# Mutating a minibinder against a Bacteroides RHS repeat-associated protein

The target, from a Bacteroides RHS repeat-associated core domain-containing protein: MKNGKYLQQHLKYNYTYDDKGNVSQKEVLKWNEITKVFEKQYCLNITYNAQETSIEYTAWDNKTGAYSDSRAKAVYQTTNAGQGFNYLSYEWNKKENNWNLAKEHAILYGDNALMADK

The starting binder, 71 residues long: EEYRVVIVPDENGKDKNAKVLKEMELNKIELILFLNFVFPDLDIDDFPIDEDGTVYITEDELREAVKSYLQ

This is the structural model for those sequences.
């Protein structure tokens, strides 16, 4: 068995959908081998806008009893021509109560650029 | 811990004669978010990662993800 072979293990997923049928929230729980229950871990909150999708990672906060521990957010922005997308990764800054840009990449398709077919 | 995300031309490029089109380093949470963007239906619990922490994604997988999010 290779070390670090799996990103996460023993998870359970609960999905919430928006009125268009797209996933808007994915709740993630982890099996506790000792207590034999699935324990809340985090939620992924997906927001869809024109040419941009964001996914926010909010951890379960035992103090509030809610998914109120903002940790990270990723934003994916497509180009007008469909030749690629921008990737923006944010980390939550608790002191500023706001997002800090941590990583940014422009990802371009090679000679296989896609044309929108809708 | 940092994971290496490598963009390759196609499934055949994940092997022999692979050309690396783009390389990024992501921490665990960033990788979770990126994989949920590329593979929204995938059970990340079973997602394989190479021993050195490398994940391979094809251009077509990225195009399909972008198509599904263009509305």
């Amino acid at each position: 068995m290779k070390n670090g072979k799996y990103l996460q293990q023993h998870l359970k997923y609960n999905y919430t959908y928006d009125d268009k049928g797209n996933v808007s929230q994915k709740e993630v729980l982890k099996w506790n081998e000792i207590t034999k229950v699935f324990e809340k871990q985090y939620c992924l909150n997906i927001t869809y806008n024109a040419q941009e999708t964001s996914i926010e990672y909010t951890a379960w906060d035992n103090k509030t009893g809610a998914y109120s521990d903002s940790r990270a957010k990723a934003v994916y922005q497509t180009t007008n021509a469909g030749q690629g997308f921008n990737y923006l990764s944010y980390e939550w800054n608790k002191k500023e109560n706001n997002w800090n840009l941590a990583k940014e990449h422009a990802i371009l398709y090679g000679d296989n650029a896609l044309m929108a077919d809708k | 811990e940092e994971y290496r995300v490598v963009i390759v031309p196609d499934e055949n490029g994940k092997d022999k004669n692979a050309k690396v089109l783009k390389e990024m380093e992501l921490n665990k949470i960033e990788l979770i978010l990126f994989l949920n963007f590329v593979f929204p239906d995938l059970d990340i619990d079973d997602f394989p990662i190479d021993e050195d922490g490398t994940v391979y994604i094809t251009e077509d997988e990225l195009r399909e993800a972008v198509k599904s999010y263009l509305q």

The site lies mostly on target strands rich in aromatic and aliphatic residues, including Ile55, Tyr57, Tyr76, Phe85 and Tyr87. The binder's first helix lies across them, with its second helix and a loop alongside. All structures and binding effects here are computed estimates, not measurements.

Each design is compared with the template, the best design so far, initially the starting binder. Residues belong to the binder unless marked as the target's.

## Leu33 to Phe, Asn36 to Phe, Phe47 to Val

Which way do these mutations move binding?

Result: Sharply downward, by prediction. Both new rings find contacts on the first helix's binding face, but Asn36's hydrogen bond to target Lys26 disappears. Phe33 may crowd the space Leu33 fills between target Ile55, Tyr57 and Ala74, though no mutation is tested alone.

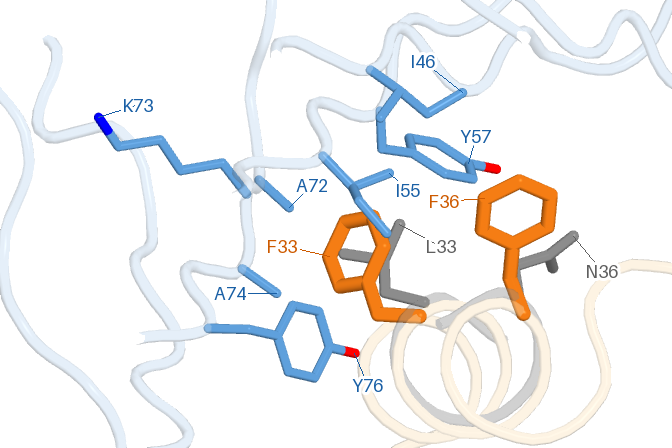
Leu33 to Phe and Asn36 to Phe near target Ile46, Ile55 and Tyr57, with old side chains gray, new ones orange and target residues blue. These views use one predicted model apiece and draw its polar contacts as dashes; the text counts only contacts that most of the models share.

## Lys22 to Phe, Arg63 to Lys

Is this pair a gain or a loss?

Result: A predicted wash, so the template stays. On the second strand, Phe22 keeps target His105 and adds Ile107. Lys63, still long and positive, rests against target Tyr109 as arginine does.

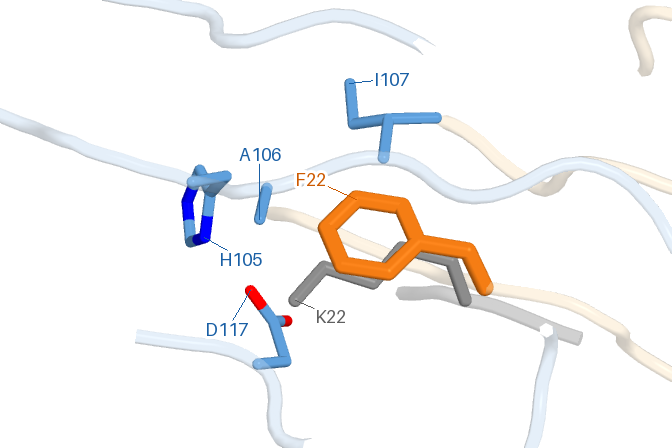
Lys22 to Phe beside target His105 and Ile107.

## Leu35 to Phe, Asp46 to Ser, Tyr69 to Phe

Is the binder improved?

Result: It appears not; predicted binding worsens. Positions 35 and 46 lose what little contact they have. On the second helix, Phe69 stays against target Thr53 but leaves Tyr48, a possible cost.

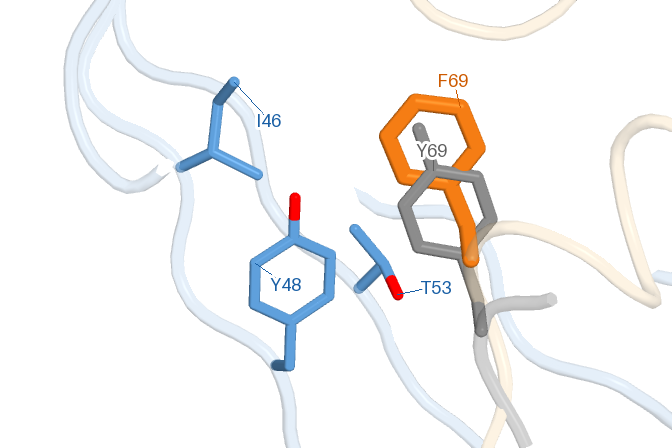
Tyr69 to Phe near target Ile46, Tyr48 and Thr53.

## Glu30 to Asp, Leu33 to Lys, Glu59 to Asp

Does this design bind worse than the template?

Result: Yes, it is predicted to be worse. The shorter Asp30 loses the hydrogen bond to target Ser89 and the salt bridge to target Lys103. Lys33 brings charge into largely nonpolar surroundings, probably another penalty. Asp59 keeps its contacts.

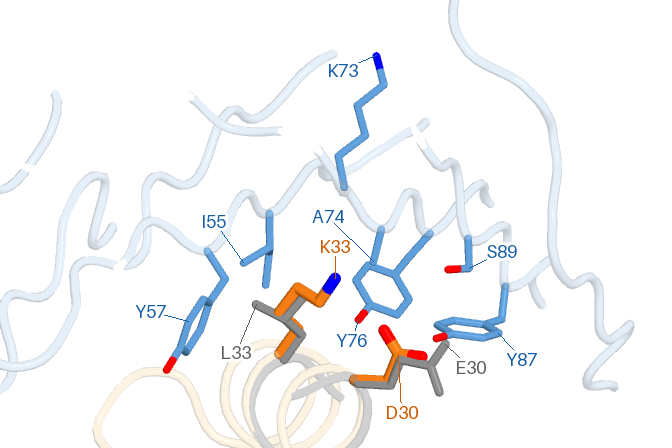
Leu33 to Lys and Glu30 to Asp near target Ile55, Tyr57, Tyr87 and Ser89.

## Leu33 to Gln, Tyr69 to Arg

In which direction does binding shift?

Result: Essentially neither, by prediction; the template stays. Gln33 hydrogen-bonds to the backbone of target Ile55 and Ala72, which may compensate for placing a polar group here. Arg69 retains contact with target Tyr48.

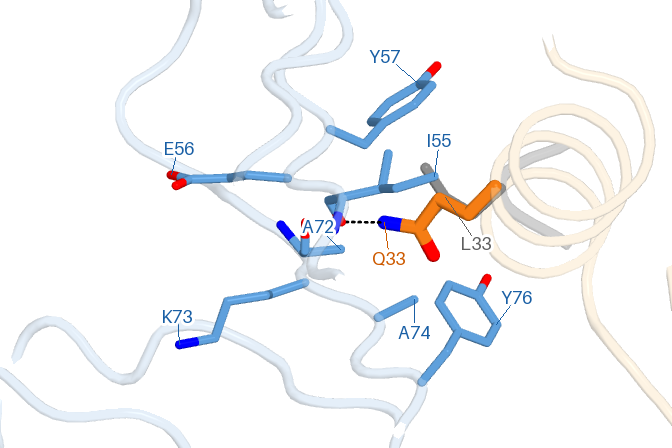
Leu33 to Gln among target Ile55, Tyr57, Ala72 and Ala74.

## Glu30 to Asn, Phe47 to Gln, Glu59 to Asp

Does binding gain or lose?

Result: A predicted loss. Asn30 still hydrogen-bonds to target Ser89 but, being neutral, cannot form the salt bridge to target Lys103. Gln47 gives up a marginal loop contact, while Asp59 preserves those of glutamate.

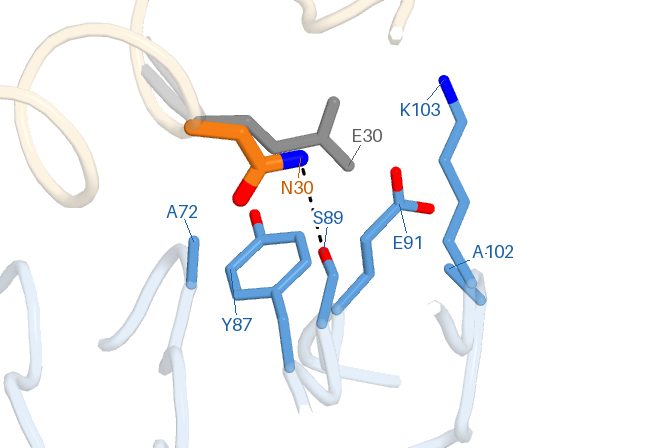
Glu30 to Asn near target Ser89 and Lys103.

## Glu30 to Asp, Leu35 to Met, Ile49 to Leu

Do these mutations improve the binder?

Result: Apparently not; modelled binding weakens. Asp30 keeps the salt bridge this time, so charge pairing cannot be the whole story. Met35 makes no lasting contact, and Leu49 loses the loop's backbone bond to target Lys5 and its contact with target Leu7.

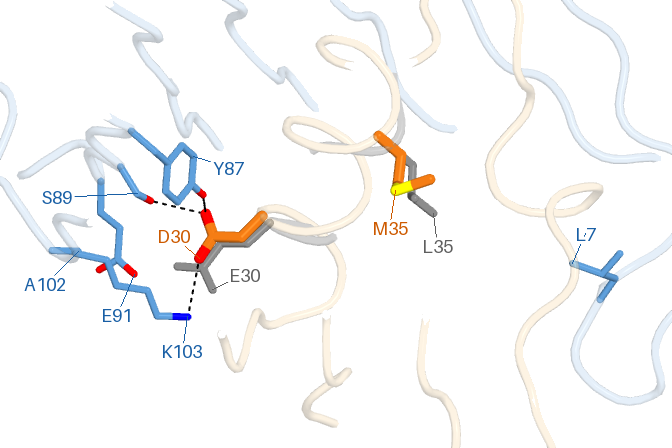
Glu30 to Asp and Leu35 to Met with target Leu7, Ser89 and Lys103.

## Ile29 to Val, Leu31 to Asn, Phe34 to Asn

Is this design worse than the template?

Result: Yes, far worse in the prediction, which cannot place the binder reliably. In the template, Phe34 nestles among target Tyr76, Phe85, Tyr87 and Ile107, while Ile29 meets target Tyr57 and Leu31 target Leu7. Smaller or polar replacements probably strip away too much hydrophobic surface.

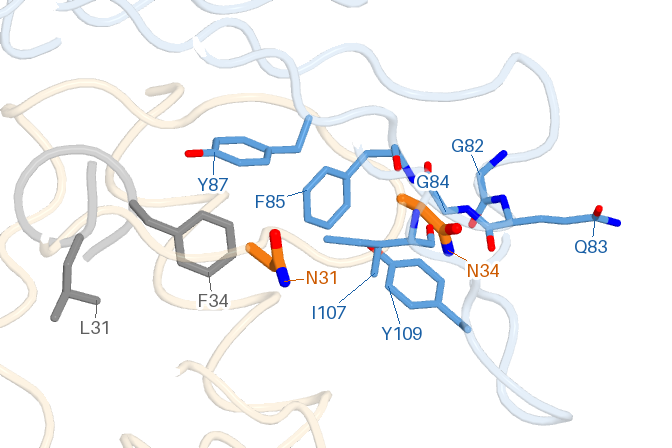
Phe34 to Asn and Leu31 to Asn, overlaid on the template's pose, with target Phe85, Tyr87 and Ile107.

## Leu33 to Tyr, Asp45 to Phe

Does binding move up or down?

Result: Steeply down, as modelled. Tyr33 adds contacts, yet a ring here again accompanies a large drop, suggesting limited room. Phe45 touches only target Leu11, giving up aspartate's hydrogen bonds to the backbone of target Gln9 through Leu11.

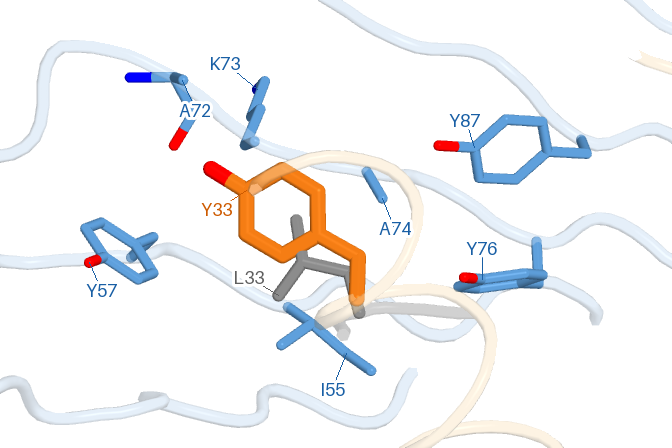
Leu33 to Tyr among target Ile55, Tyr57, Ala72 and Tyr76.

## Glu30 to Pro, Leu31 to Glu

Is this a gain or a loss for binding?

Result: A large predicted loss, with no dependable placement of the binder. Proline removes the carboxylate serving target Ser89 and Lys103 and may distort the helix. Glu31 puts charge where leucine meets target Leu7.

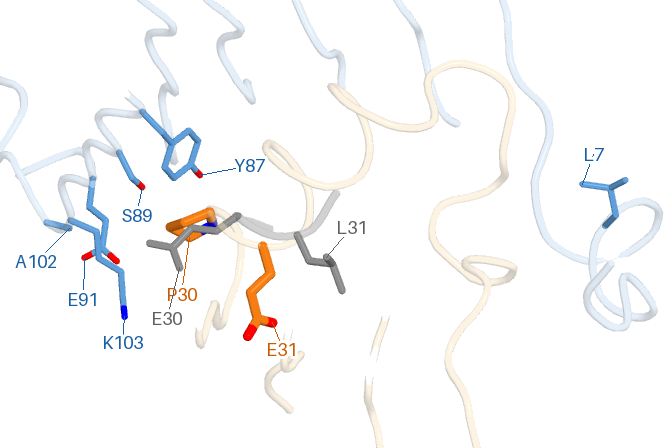
Glu30 to Pro and Leu31 to Glu with target Leu7, Ser89 and Lys103.

## Phe37 to Leu, Ile49 to Thr

Does this pair make a better binder?

Result: It seems not; predicted binding declines. Leu37 touches a wider patch but loses target Phe85, and Phe34 loses target Tyr76, so the aromatic cluster may be loosened. Thr49 hydrogen-bonds to target Lys5 but no longer covers target Leu7.

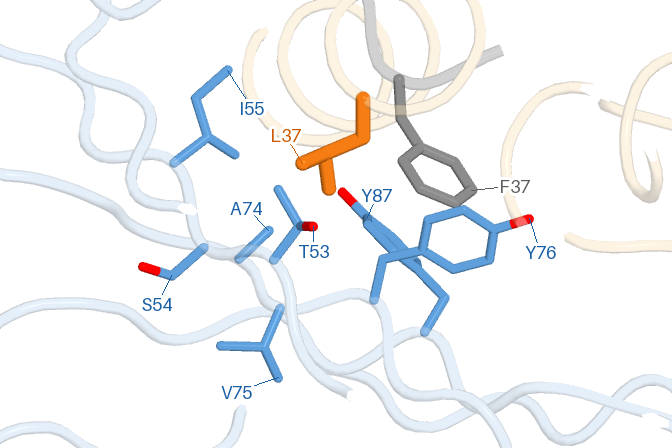
Phe37 to Leu near target Ile55, Tyr76 and Tyr87.

## Lys22 to Arg, Ile49 to Gln, Glu59 to Phe

Does this design fall below the template?

Result: Yes, binding is expected to be weaker. Gln49 disengages, and Tyr3, Lys28 and Leu31 also leave target Leu7. Phe59 trades a hydrogen bond to target Gly110 for nonpolar contact. Arg22 swaps target His105 for a bond to the backbone of target Ala106.

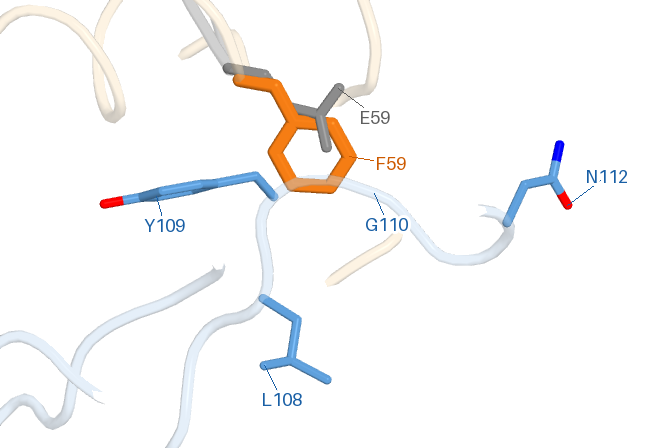
Glu59 to Phe beside target Leu108, Tyr109 and Gly110.

## Glu30 to Asp, Asp46 to Glu, Glu59 to Ile

Which direction does binding take?

Result: Downward, by prediction. Asp30 reaches target Ser89 but not Lys103, and Ile59 cannot hydrogen-bond to target Gly110. Glu46's new contact with target Tyr6 apparently does not compensate.

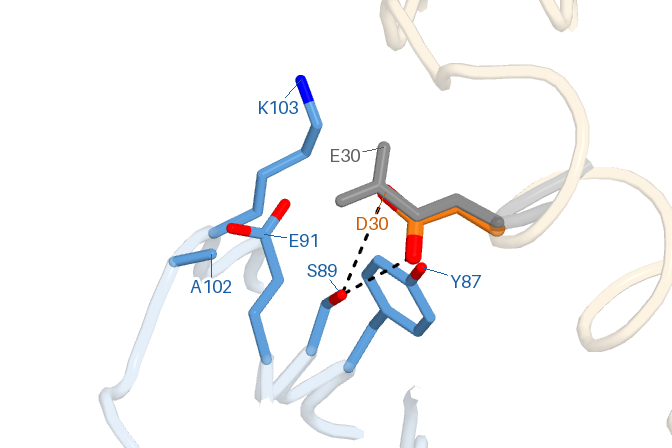
Glu30 to Asp near target Ser89 and Lys103.

## Glu25 to Asp, Ile32 to Leu, Arg63 to Thr

Do these mutations help or hurt?

Result: Neither, as computed, and the template stays. Leu32 keeps target Tyr42 and exchanges target Leu7 and Gln8 for Tyr57, plausibly an even trade. Asp25 gains a backbone hydrogen bond with target Lys103, and Thr63 still meets target Tyr109.

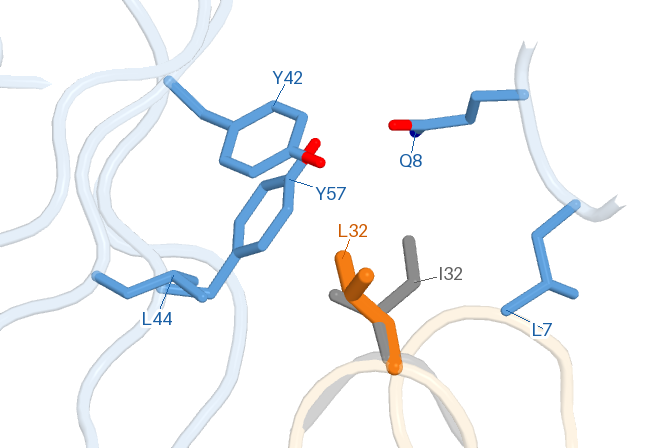
Ile32 to Leu among target Leu7, Tyr42 and Tyr57.

## Asp41 to Glu, Leu62 to Val

Is the binder improved by this pair?

Result: It appears so; predicted binding improves, and this becomes the template. Asp41, in the loop, has no stable contact, whereas the longer Glu41 hydrogen-bonds to target Tyr17 and lies against target Tyr15 and Val23. Val62 simply keeps target Phe85, making Glu41 the likelier contributor, though it is not isolated.

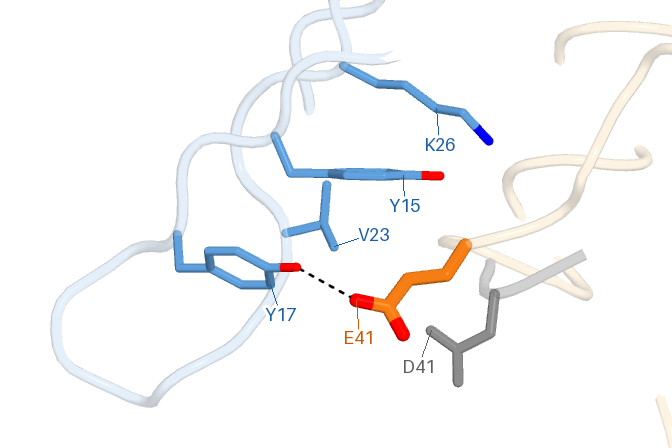
Asp41 to Glu near target Tyr15, Tyr17 and Val23.

## Asn36 to Phe, Asp45 to Glu, Tyr69 to Arg

Is this design worse than the new template?

Result: No, it is predicted to be better, and all three mutations carry forward. Phe36 replaces a hydrogen bond to target Lys26 with broad packing against target Val23, Leu44, Ile46 and Ile55. Arg69 adds target Ile46, while Glu45 loses aspartate's hydrogen bonds. Hydrophobic burial may outweigh those losses, which hints that Phe36 is not the culprit in the first design.

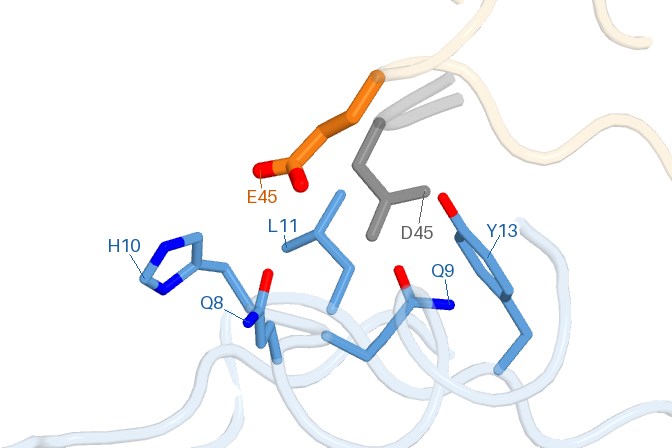
Asp45 to Glu beside target Gln9, His10, Leu11 and Tyr13.

## Glu2 to Asp, Phe36 to Met, Glu41 to Ala

How does binding shift with these mutations?

Result: Downward, by prediction, so they are dropped. Asp2 loses a salt bridge to target Lys103, Met36 no longer reaches target Val23, and Ala41 gives up hydrogen bonds with target Tyr15 and Tyr17. Any of these could contribute.

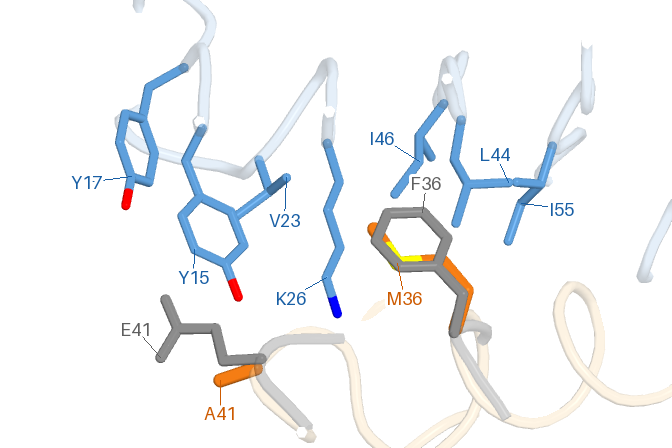
Phe36 to Met and Glu41 to Ala near target Tyr15, Tyr17, Val23 and Leu44.

## The best design

The best design carries Asn36 to Phe, Asp41 to Glu, Asp45 to Glu, Leu62 to Val and Tyr69 to Arg. It is predicted to bind better than the starting binder, with a confidently modelled interface.

Its sequence: EEYRVVIVPDENGKDKNAKVLKEMELNKIELILFLFFVFPELDIEDFPIDEDGTVYITEDEVREAVKSRLQ

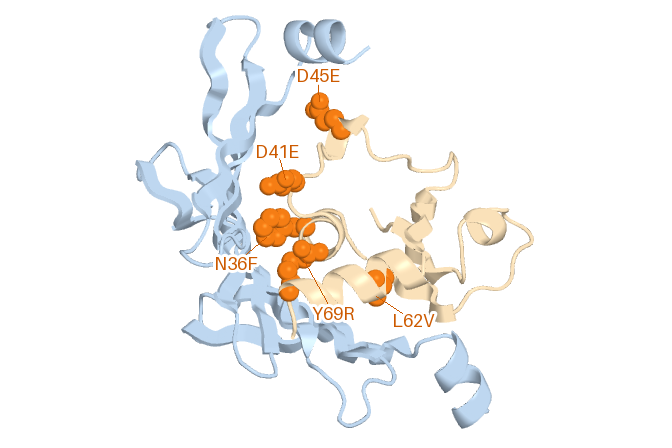
The final complex, with the target pale blue, the binder pale orange and the mutated side chains as orange spheres.

## What does this target want?

Because mutations come in groups, each preference is an inference. The predictions favor a hydrophobic first helix: leucine at 33, though glutamine seems tolerated, and phenylalanine at 34, 36 and 37, facing target Leu44, Ile46, Ile55, Tyr76 and Tyr87.

Around that core they favor long acidic side chains: Glu30 for target Ser89 and Lys103, Glu41 for target Tyr15 and Tyr17, and, less clearly, Glu59 for target Gly110. Positions 22, 32, 63 and 69 appear more forgiving.

They disfavor rings or a positive charge at 33, polar residues at 31 and 34, and replacing Glu30 or Ile49. Extra contacts alone do not ensure better predicted binding.